The target is a Cupin 2 conserved barrel domain protein from bacteria: MAVKEMKKIPVQPVSVGKGAFIQILIGAEEAPHFFMRRFIIEPKGHIPKHTNTVEHEQLVLRGKGRIGIGDEIFTVKKDDVLFIPANMPHWYENIGDEPFEFLCLIPNKEDKMQLLD

The starting design is a 73-residue minibinder: QYTDSEYINRLYEAYKRGDKEEFYSLLKELKKNTDNQVLKQVLDQMIEYLEKNPDPSDKELYKMLKALYQFLI

This is the structural model for those sequences.
Amino acid sequence: MAVKEMKKIPVQPVSVGKGAFIQILIGAEEAPHFFMRRFIIEPKGHIPKHTNTVEHEQLVLRGKGRIGIGDEIFTVKKDDVLFIPANMPHWYENIGDEPFEFLCLIPNKEDKMQLLD
Amino acid sequence: QYTDSEYINRLYEAYKRGDKEEFYSLLKELKKNTDNQVLKQVLDQMIEYLEKNPDPSDKELYKMLKALYQFLI
């Protein structure tokens, strides 16, 4: 179906961190060049520091987060956009009282992910 | 016991070595251990295909691997 309702797409747990979830909005079945995913991090939740061999383009949809990108730390909110270069260490924390949600686009190519803790 | 992402990394290494038996074994282990139900469904399809086609081409394995990257953080 060319048009889908986001709330009807399954949300699944992320296997690392705390209170983190992933939702594949447009994935491998449809997308020849990049994947569109939504991440949801509950209050007091986090995604630990890691690297990927692909870049990320992200848009904050809801809530308030604290993000590490390389050696820099940022506070982000709805409508902020993020670019994470390939191989750049990064991590995410929810620092608010509501879910911290962001849209995430990654290229459809080889990606080697490494946890850094 | 590995996380989903660690399994996907190991699948890449098995693919790179040409170790088709290890690739198949890792798909089954990931399916057994993941809490991601969408990922389970994708793995079911891959496992079923390999059981009917036990000598897959490198291109077929890479296509499977690419589909798994959508689940990485």
């Amino acid at each position: 179906m060319a048009v889908k309702e986001m709330k009807k797409i399954p949300v699944q747990p992320v296997s690392v961190g705390k209170g983190a979830f992933i939702q594949i909005l447009i994935g491998a079945e449809e997308a020849p060049h990049f994947f569109m995913r939504r991440f949801i991090i509950e209050p007091k939740g986090h995604i630990p520091k890691h690297t990927n061999t692909v870049e990320h383009e992200q848009l904050v949809l809801r809530g308030k987060g604290r993000i590490g990108i390389g050696d820099e730390i940022f506070t982000v909110k709805k409508d902020d956009v993020l670019f994470i270069p390939a191989n750049m260490p990064h991590w995410y924390e929810n620092i608010g009282d509501e879910p911290f949600e962001f849209l995430c686009l990654i290229p459809n190519k080889e990606d080697k992910m490494q946890l850094l803790d | 016991q590995y996380t989903d992402s660690e399994y996907i990394n190991r699948l890449y290494e098995a693919y790179k070595r040409g170790d088709k038996e290890e690739f198949y074994s890792l798909l089954k282990e990931l399916k057994k251990n993941t809490d991601n139900q969408v990922l389970k469904q994708v793995l079911d399809q891959m496992i079923e295909y390999l059981e009917k086609n036990p000598d897959p081409s490198d291109k077929e394995l890479y296509k499977m691997l690419k589909a798994l990257y959508q689940f990485l953080i």

The site spans several strands and loops. The binder's C-terminal tail, L72 and I73, lies against target V14, R37, F39, H50, N52 and M113, and the preceding helix 4 meets target I24, F35 and the N108–D111 loop. Helix 1 touches target S15, E110 and M113, while the start of helix 3 rests on target Q12.

All structures and binding outcomes here are computed, and none has been tested by experiment. Each mutant is compared with the parent, the best design so far. Residues belong to the binder unless marked as the target's.

## D4T/E6P

In helix 1, D4 rests on target S15 and hydrogen-bonds to it through its backbone, while E6 grazes target L115. The mutant behaves in prediction about like the parent. T4 barely reaches target S15, P6 makes no steady contact, and E13 loses its salt bridge to target K112. S5 replaces N9 in bonding to the backbone of target M113, which may compensate.

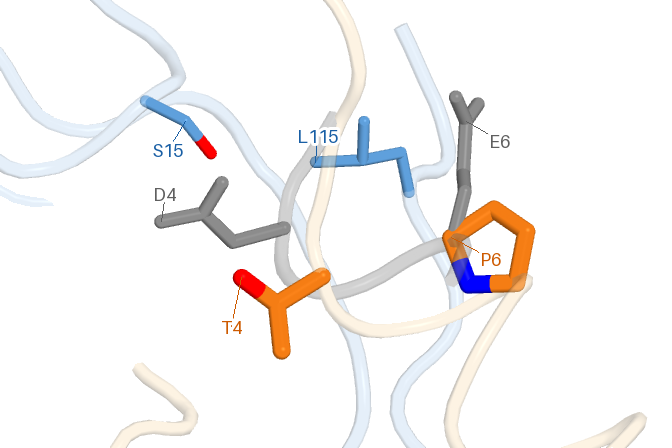
D4T/E6P beside target S15 and L115, with old side chains gray, new ones orange and target residues blue. Only one of the repeated predictions is pictured each time, with dashes for its possible hydrogen bonds; the text goes by what most predictions agree on, which may be fewer bonds.

## N36F/K66I

N36, just before helix 3, touches target Q12, and K66 in helix 4 touches target N108. This pair counts as a heavy loss for predicted binding. The mutant cannot be placed reliably, so its contacts are unknown. Hydrophobic side chains may suit these polar partners poorly.

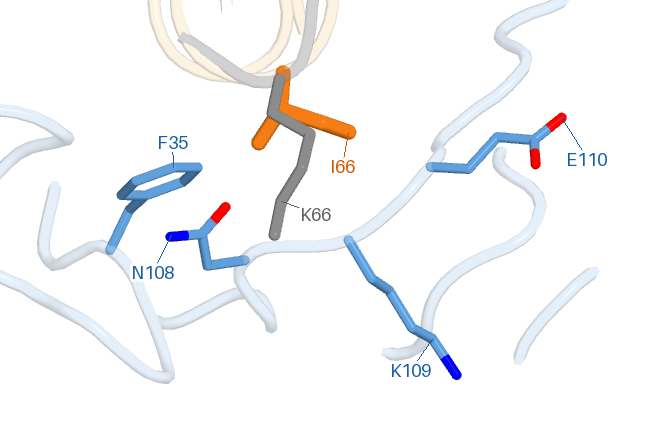
K66I laid onto the parent's pose, near target F35, N108, K109 and E110.

## K66R/L72H

K66 leans on target N108, while L72 lies against target D111 and M113. Following K66R/L72H, the binder is expected to bind more tightly, and it becomes the parent. R66 hydrogen-bonds to the side chain and backbone of target N108 and reaches target K109. H72 keeps leucine's contacts and adds a bond to the backbone of target D111. These donors probably secure the polar loop, though their shares cannot be separated.

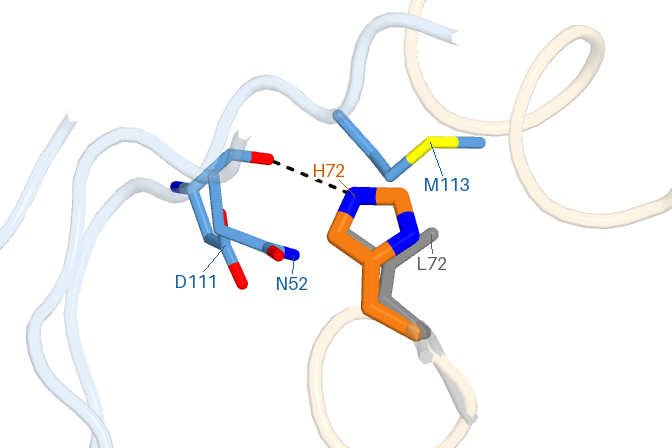
L72H among target N52, D111 and M113.

## T3I/I73S

T3, ahead of helix 1, touches target V16, and I73 nestles among target V14, V16, H50 and M113. The mutant behaves as a severely compromised binder in prediction. No dependable bound arrangement emerges. A small, polar serine may leave the largely hydrophobic pocket unfilled, although T3I could contribute.

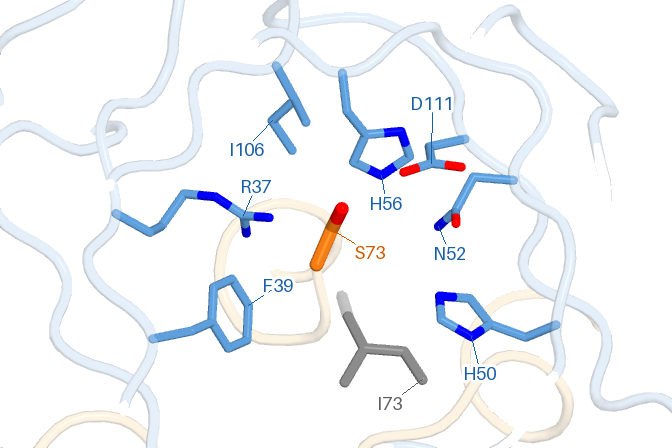
I73S laid onto the parent's pose, near target R37, F39, H50, N52 and H56.

## Y69Q/I73W

Y69 in helix 4 lies along target K109, E110 and D111, while I73 occupies the pocket. The pair rates as a major predicted loss. W73 adds contacts with target F39 and I47, but Q69 and R66 both leave target K109, and R66 loses its bond to the loop's backbone. Fitting the bulky indole may come at the expense of that loop.

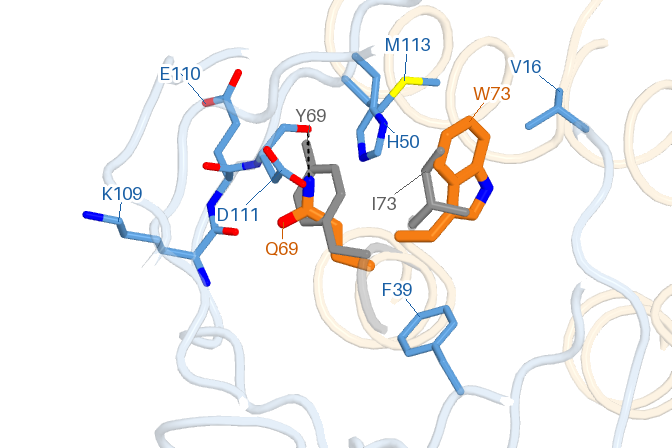
Y69Q/I73W with target V16, F39, H50, K109–D111 and M113.

## S5E/N36Q

S5 in helix 1 touches target M113, and N36 touches target Q12. With S5E/N36Q, the binder is predicted to bind less tightly. Both new residues keep those partners, but H72 no longer rests on target M113, nor Q37 on target Q12. The longer side chains may displace their neighbours.

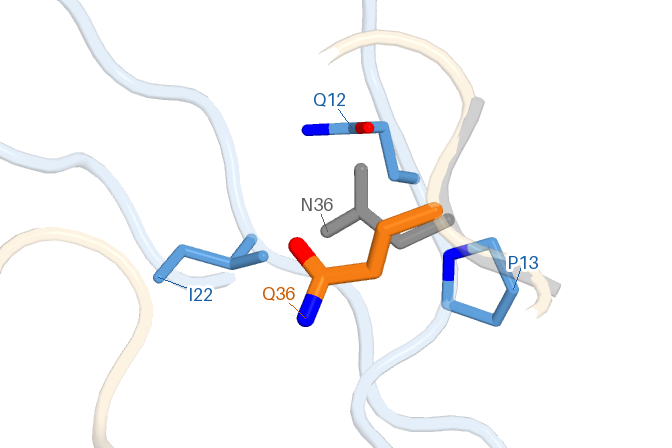
N36Q beside target Q12, P13 and I22.

## S5P/Y69D

S5 meets target M113, and Y69 covers target K109–D111. The mutant is modelled as a much weaker binder. P5 adds target V16, while D69 retains only target D111. R66 packs less against the loop, and Y12 loses its hydrogen bond to target E110 as K16 gains a salt bridge there. A looser hold on the loop is plausible, but neither mutation can be blamed alone.

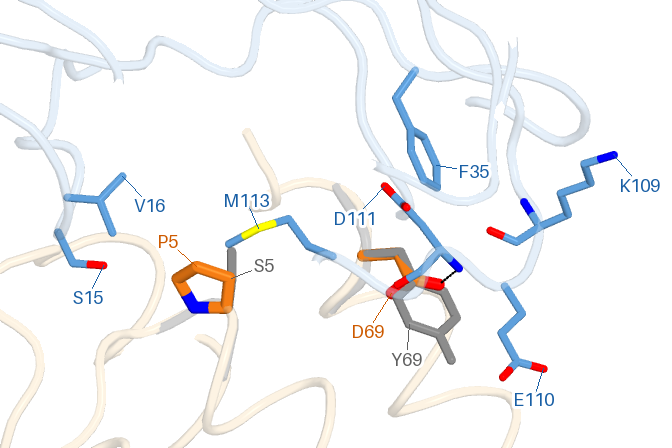
S5P/Y69D with target V16, K109–D111 and M113.

## D4V/F71Y

D4 contacts target S15, and F71 in helix 4 sits on target I24. This combination is a large setback for predicted binding. V4 preserves aspartate's contacts, but Y71 only brushes target I24 and its surroundings, and Q37 releases target Q12. The added hydroxyl may be poorly accommodated on this hydrophobic patch.

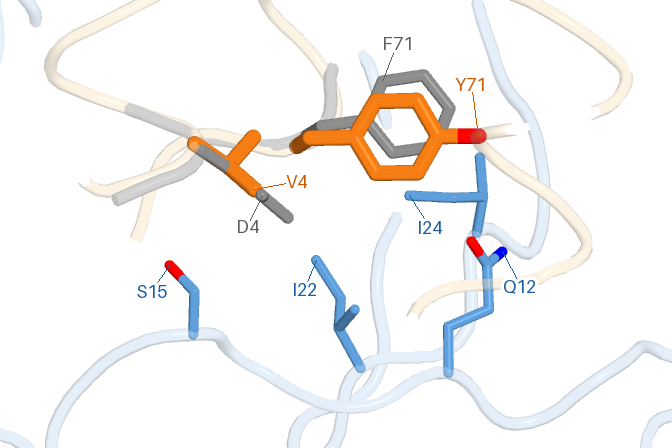
D4V/F71Y with target Q12, S15, I22 and I24.

## Y69D/I73V

Y69 lines the target's K109–D111 stretch, and I73 sits in the pocket. Following Y69D/I73V, the binder is expected to bind about as tightly as the parent, which stays. V73 keeps isoleucine's contacts and adds target F39 and I47. D69 again holds only target D111, with K16 bridging to target E110. Tyrosine is thus dispensable in this combination, perhaps because valine seats well.

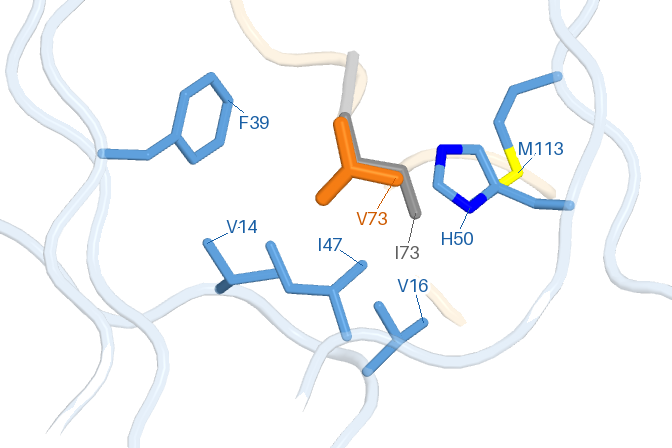
I73V among target V14, V16, F39, I47, H50 and M113.

## R66H/H72L

R66 and H72 bond to the backbones of target N108 and D111, respectively. The mutant behaves as a compromised binder in prediction. Both backbone bonds disappear, although H66 still bonds to the side chain of target N108. Histidine probably lacks the reach that lets arginine engage both groups.

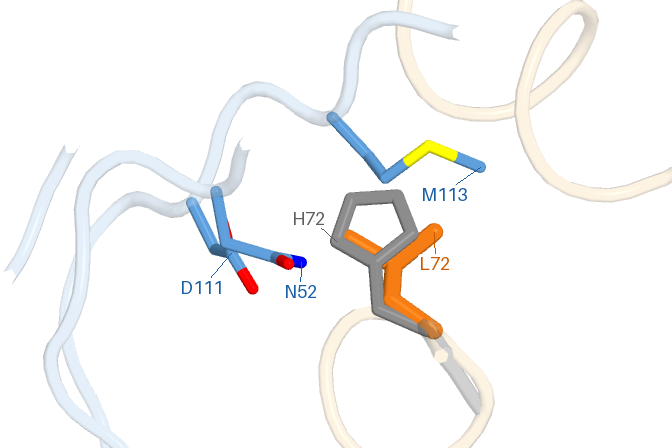
H72L beside target N52, D111 and M113.

## D4Y/V38Y

D4 touches target S15, and V38 in helix 3 touches target P10 and Q12. The pair counts as neutral for predicted binding and is not retained. Y4 hardly meets target S15, Y38 trades target P10 for I24, and N9 loses its bond to target M113. Added packing by I73 may offset the losses.

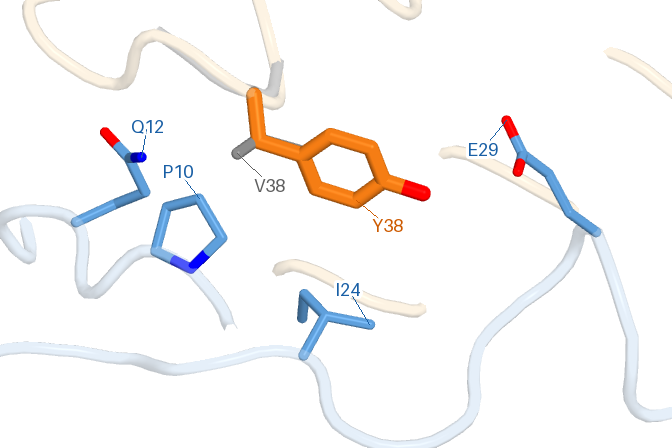
V38Y with target P10, Q12, I24 and E29.

## D4S/R66K

D4 bonds to target S15, and R66 grips target N108. After D4S/R66K, the binder is predicted to hold less tightly. S4 only skims target S15, and K66 touches target N108 without hydrogen bonding. Since similar losses at position 4 were tolerated, the likelier cause is that lysine preserves arginine's charge but not its bonding geometry.

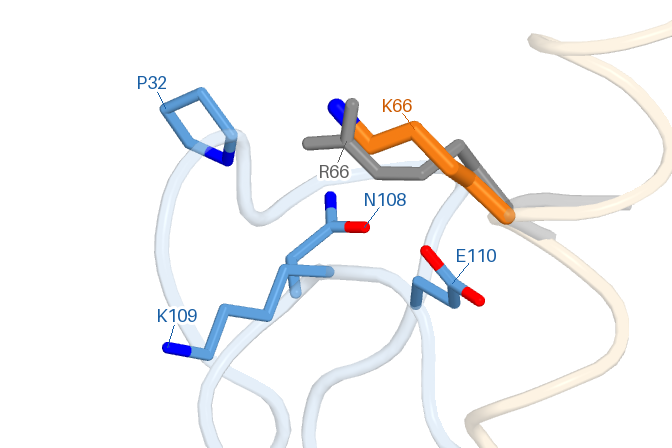
R66K near target P32, N108, K109 and E110.

## Y69K/I73F

Y69 spans target K109–D111, while I73 fills the pocket and bonds through its backbone to target N52. The mutant is modelled as a greatly impaired binder. K69 shifts toward target F35 and N108. F73 touches more residues but loses the bond to target N52, and H72 leaves target M113. The ring may unseat the tail, with K69 possibly adding to the cost.

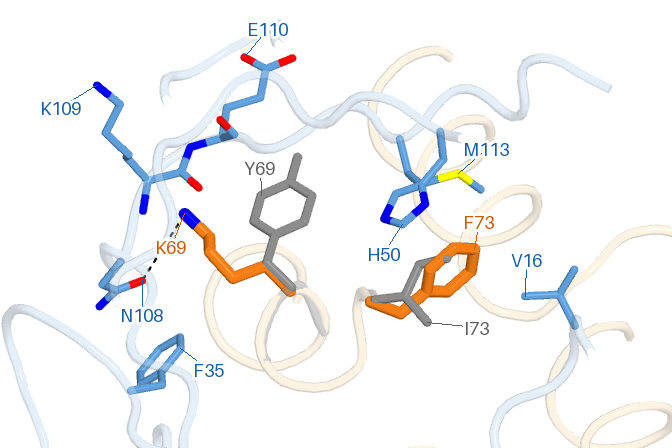
Y69K/I73F with target V16, F35, H50, N108–E110 and M113.

## H72L/I73P

H72 bonds to the backbone of target D111, next to I73 in the pocket. This pair rates as neutral in prediction, and the parent stands. L72 loses that bond and P73 packs only against target M113, yet their backbone bonds to target R37 and N52 survive. The contacts do not explain why the losses cost so little.

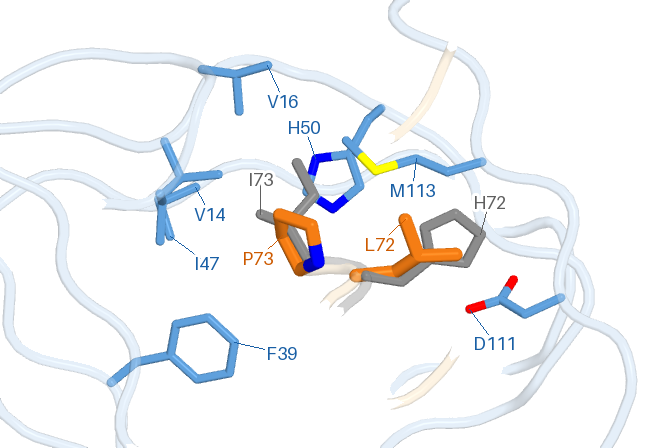
H72L/I73P with target V14, V16, H50, D111 and M113.

## N36Y/H72W

N36 rests on target Q12, and H72 on target D111 and M113. Following N36Y/H72W, the binder is expected to bind far less tightly. Its placement is too uncertain to assign contacts. Either large ring could crowd its site.

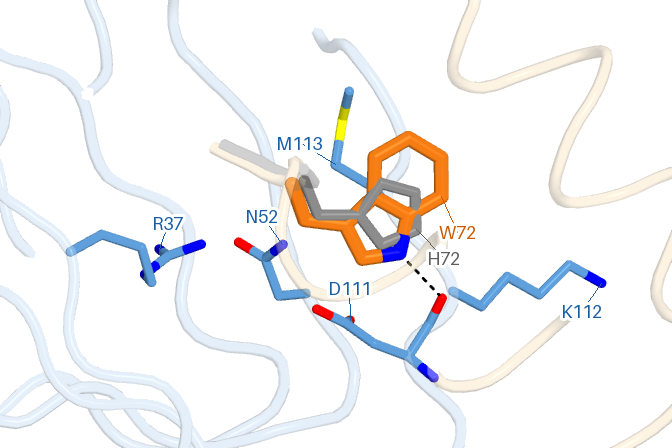
H72W near target R37, N52, D111, K112 and M113.

## D4Q/S5P

At the start of helix 1, D4 contacts target S15 and S5 contacts target M113. The mutant behaves as an improved binder in prediction and becomes the parent. Q4 still touches target S15, without the hydrogen bond. P5 spans target M113 and L115, T3 moves from target V16 to L115, and I73 gains target F39. Proline suits a helix's first turn and may extend hydrophobic packing, although its poor showing alongside Y69D suggests that context matters.

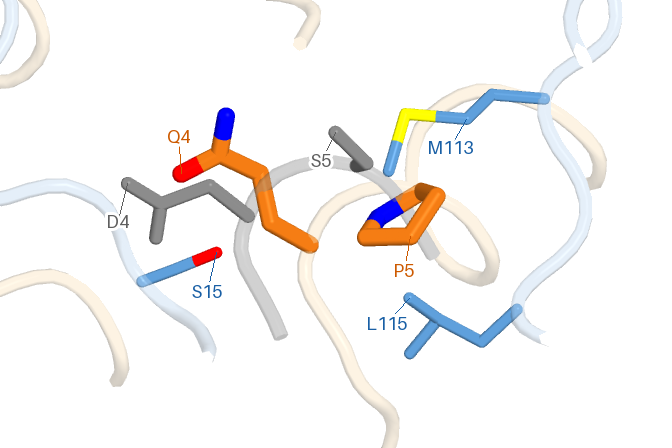
D4Q/S5P beside target S15, M113 and L115.

## Q4D/A67L

Q4 lies against target S15, while A67 in helix 4 scarcely reaches target A28. The pair counts as a loss for predicted binding. D4 regains its backbone bond and L67 meets target A28, but T3 and P5 both leave target L115. That hydrophobic contact may be worth more than the gains.

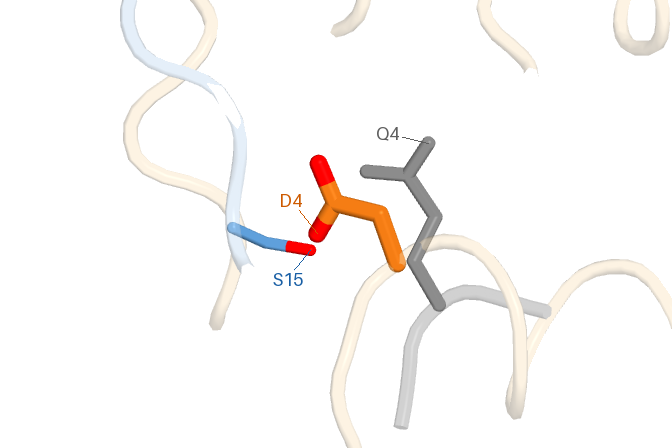
Q4D beside target S15.

## T3F/P5M

T3 and P5 share target L115, and P5 also touches target M113. With T3F/P5M, the binder is predicted to bind less tightly. M5 keeps proline's partners, but F3 finds no stable contact and N9 loses its bond to target M113. The larger residues may seat helix 1 less well.

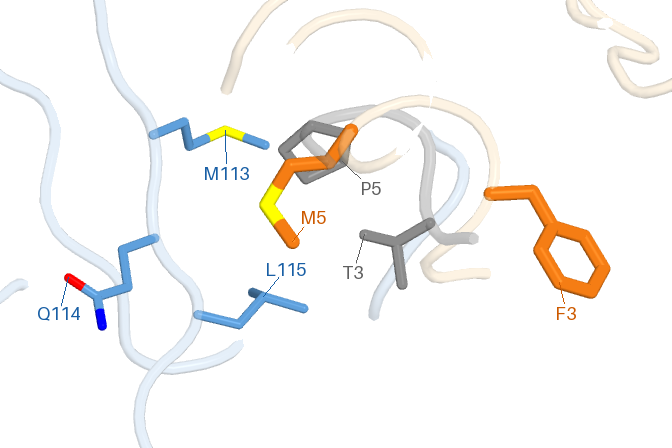
T3F/P5M with target M113, Q114 and L115.

## A67L/Y69E

A67 grazes target A28, and Y69 runs along target K109–D111. The mutant is modelled as a severely weakened binder. L67 gains contact with target A28, but E69 leaves target K109, and hydrogen bonds around the loop rearrange. Repulsion from target E110 and D111 is possible, though the neutral Y69D/I73V argues against charge alone.

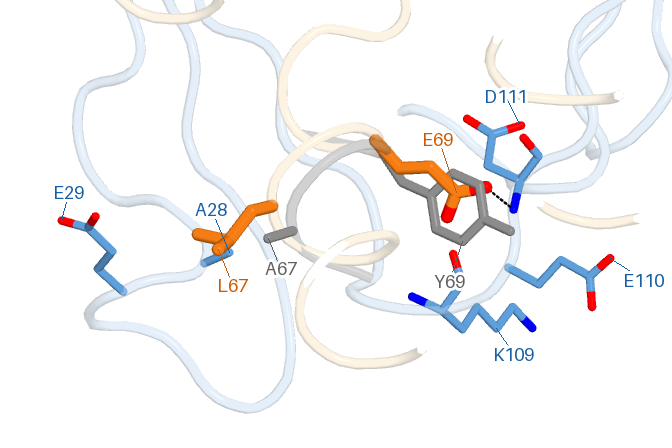
A67L/Y69E with target A28, E29 and K109–D111.

## The resulting design

The best design is D4Q/S5P/K66R/L72H, predicted to bind far better than the start, with a confidently modelled interface: QYTQPEYINRLYEAYKRGDKEEFYSLLKELKKNTDNQVLKQVLDQMIEYLEKNPDPSDKELYKMLRALYQFHI

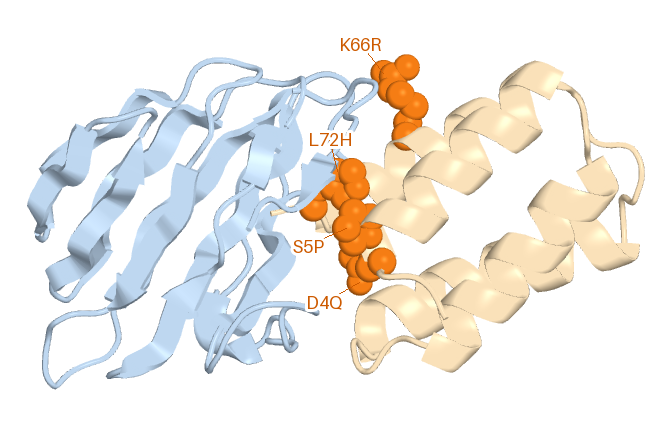
The final complex, with the target pale blue, the binder pale orange and side chains that differ from the start as orange spheres.

Because mutations come in pairs, preferences at single positions are inferences. Along the target's N108–D111 loop, the predictions favor hydrogen-bond donors, especially arginine at 66 over lysine or histidine. Histidine suits 72, although leucine is tolerated alongside P73. Tyrosine is the safest choice at 69, where every replacement except Y69D paired with I73V accompanies a large loss.

On the hydrophobic surfaces, the predictions favor a modest aliphatic residue at 73, which in the final design meets target V14, F39, I47, H50 and M113 and bonds through its backbone to target H56. They also favor F71 on target I24, and Q4 with P5, a pairing that brings the binder's N-terminus onto target L115. They disfavor combinations carrying serine or an aromatic at 73, tryptophan at 72, tyrosine at 71, leucine at 67, or larger residues at 3 and 36.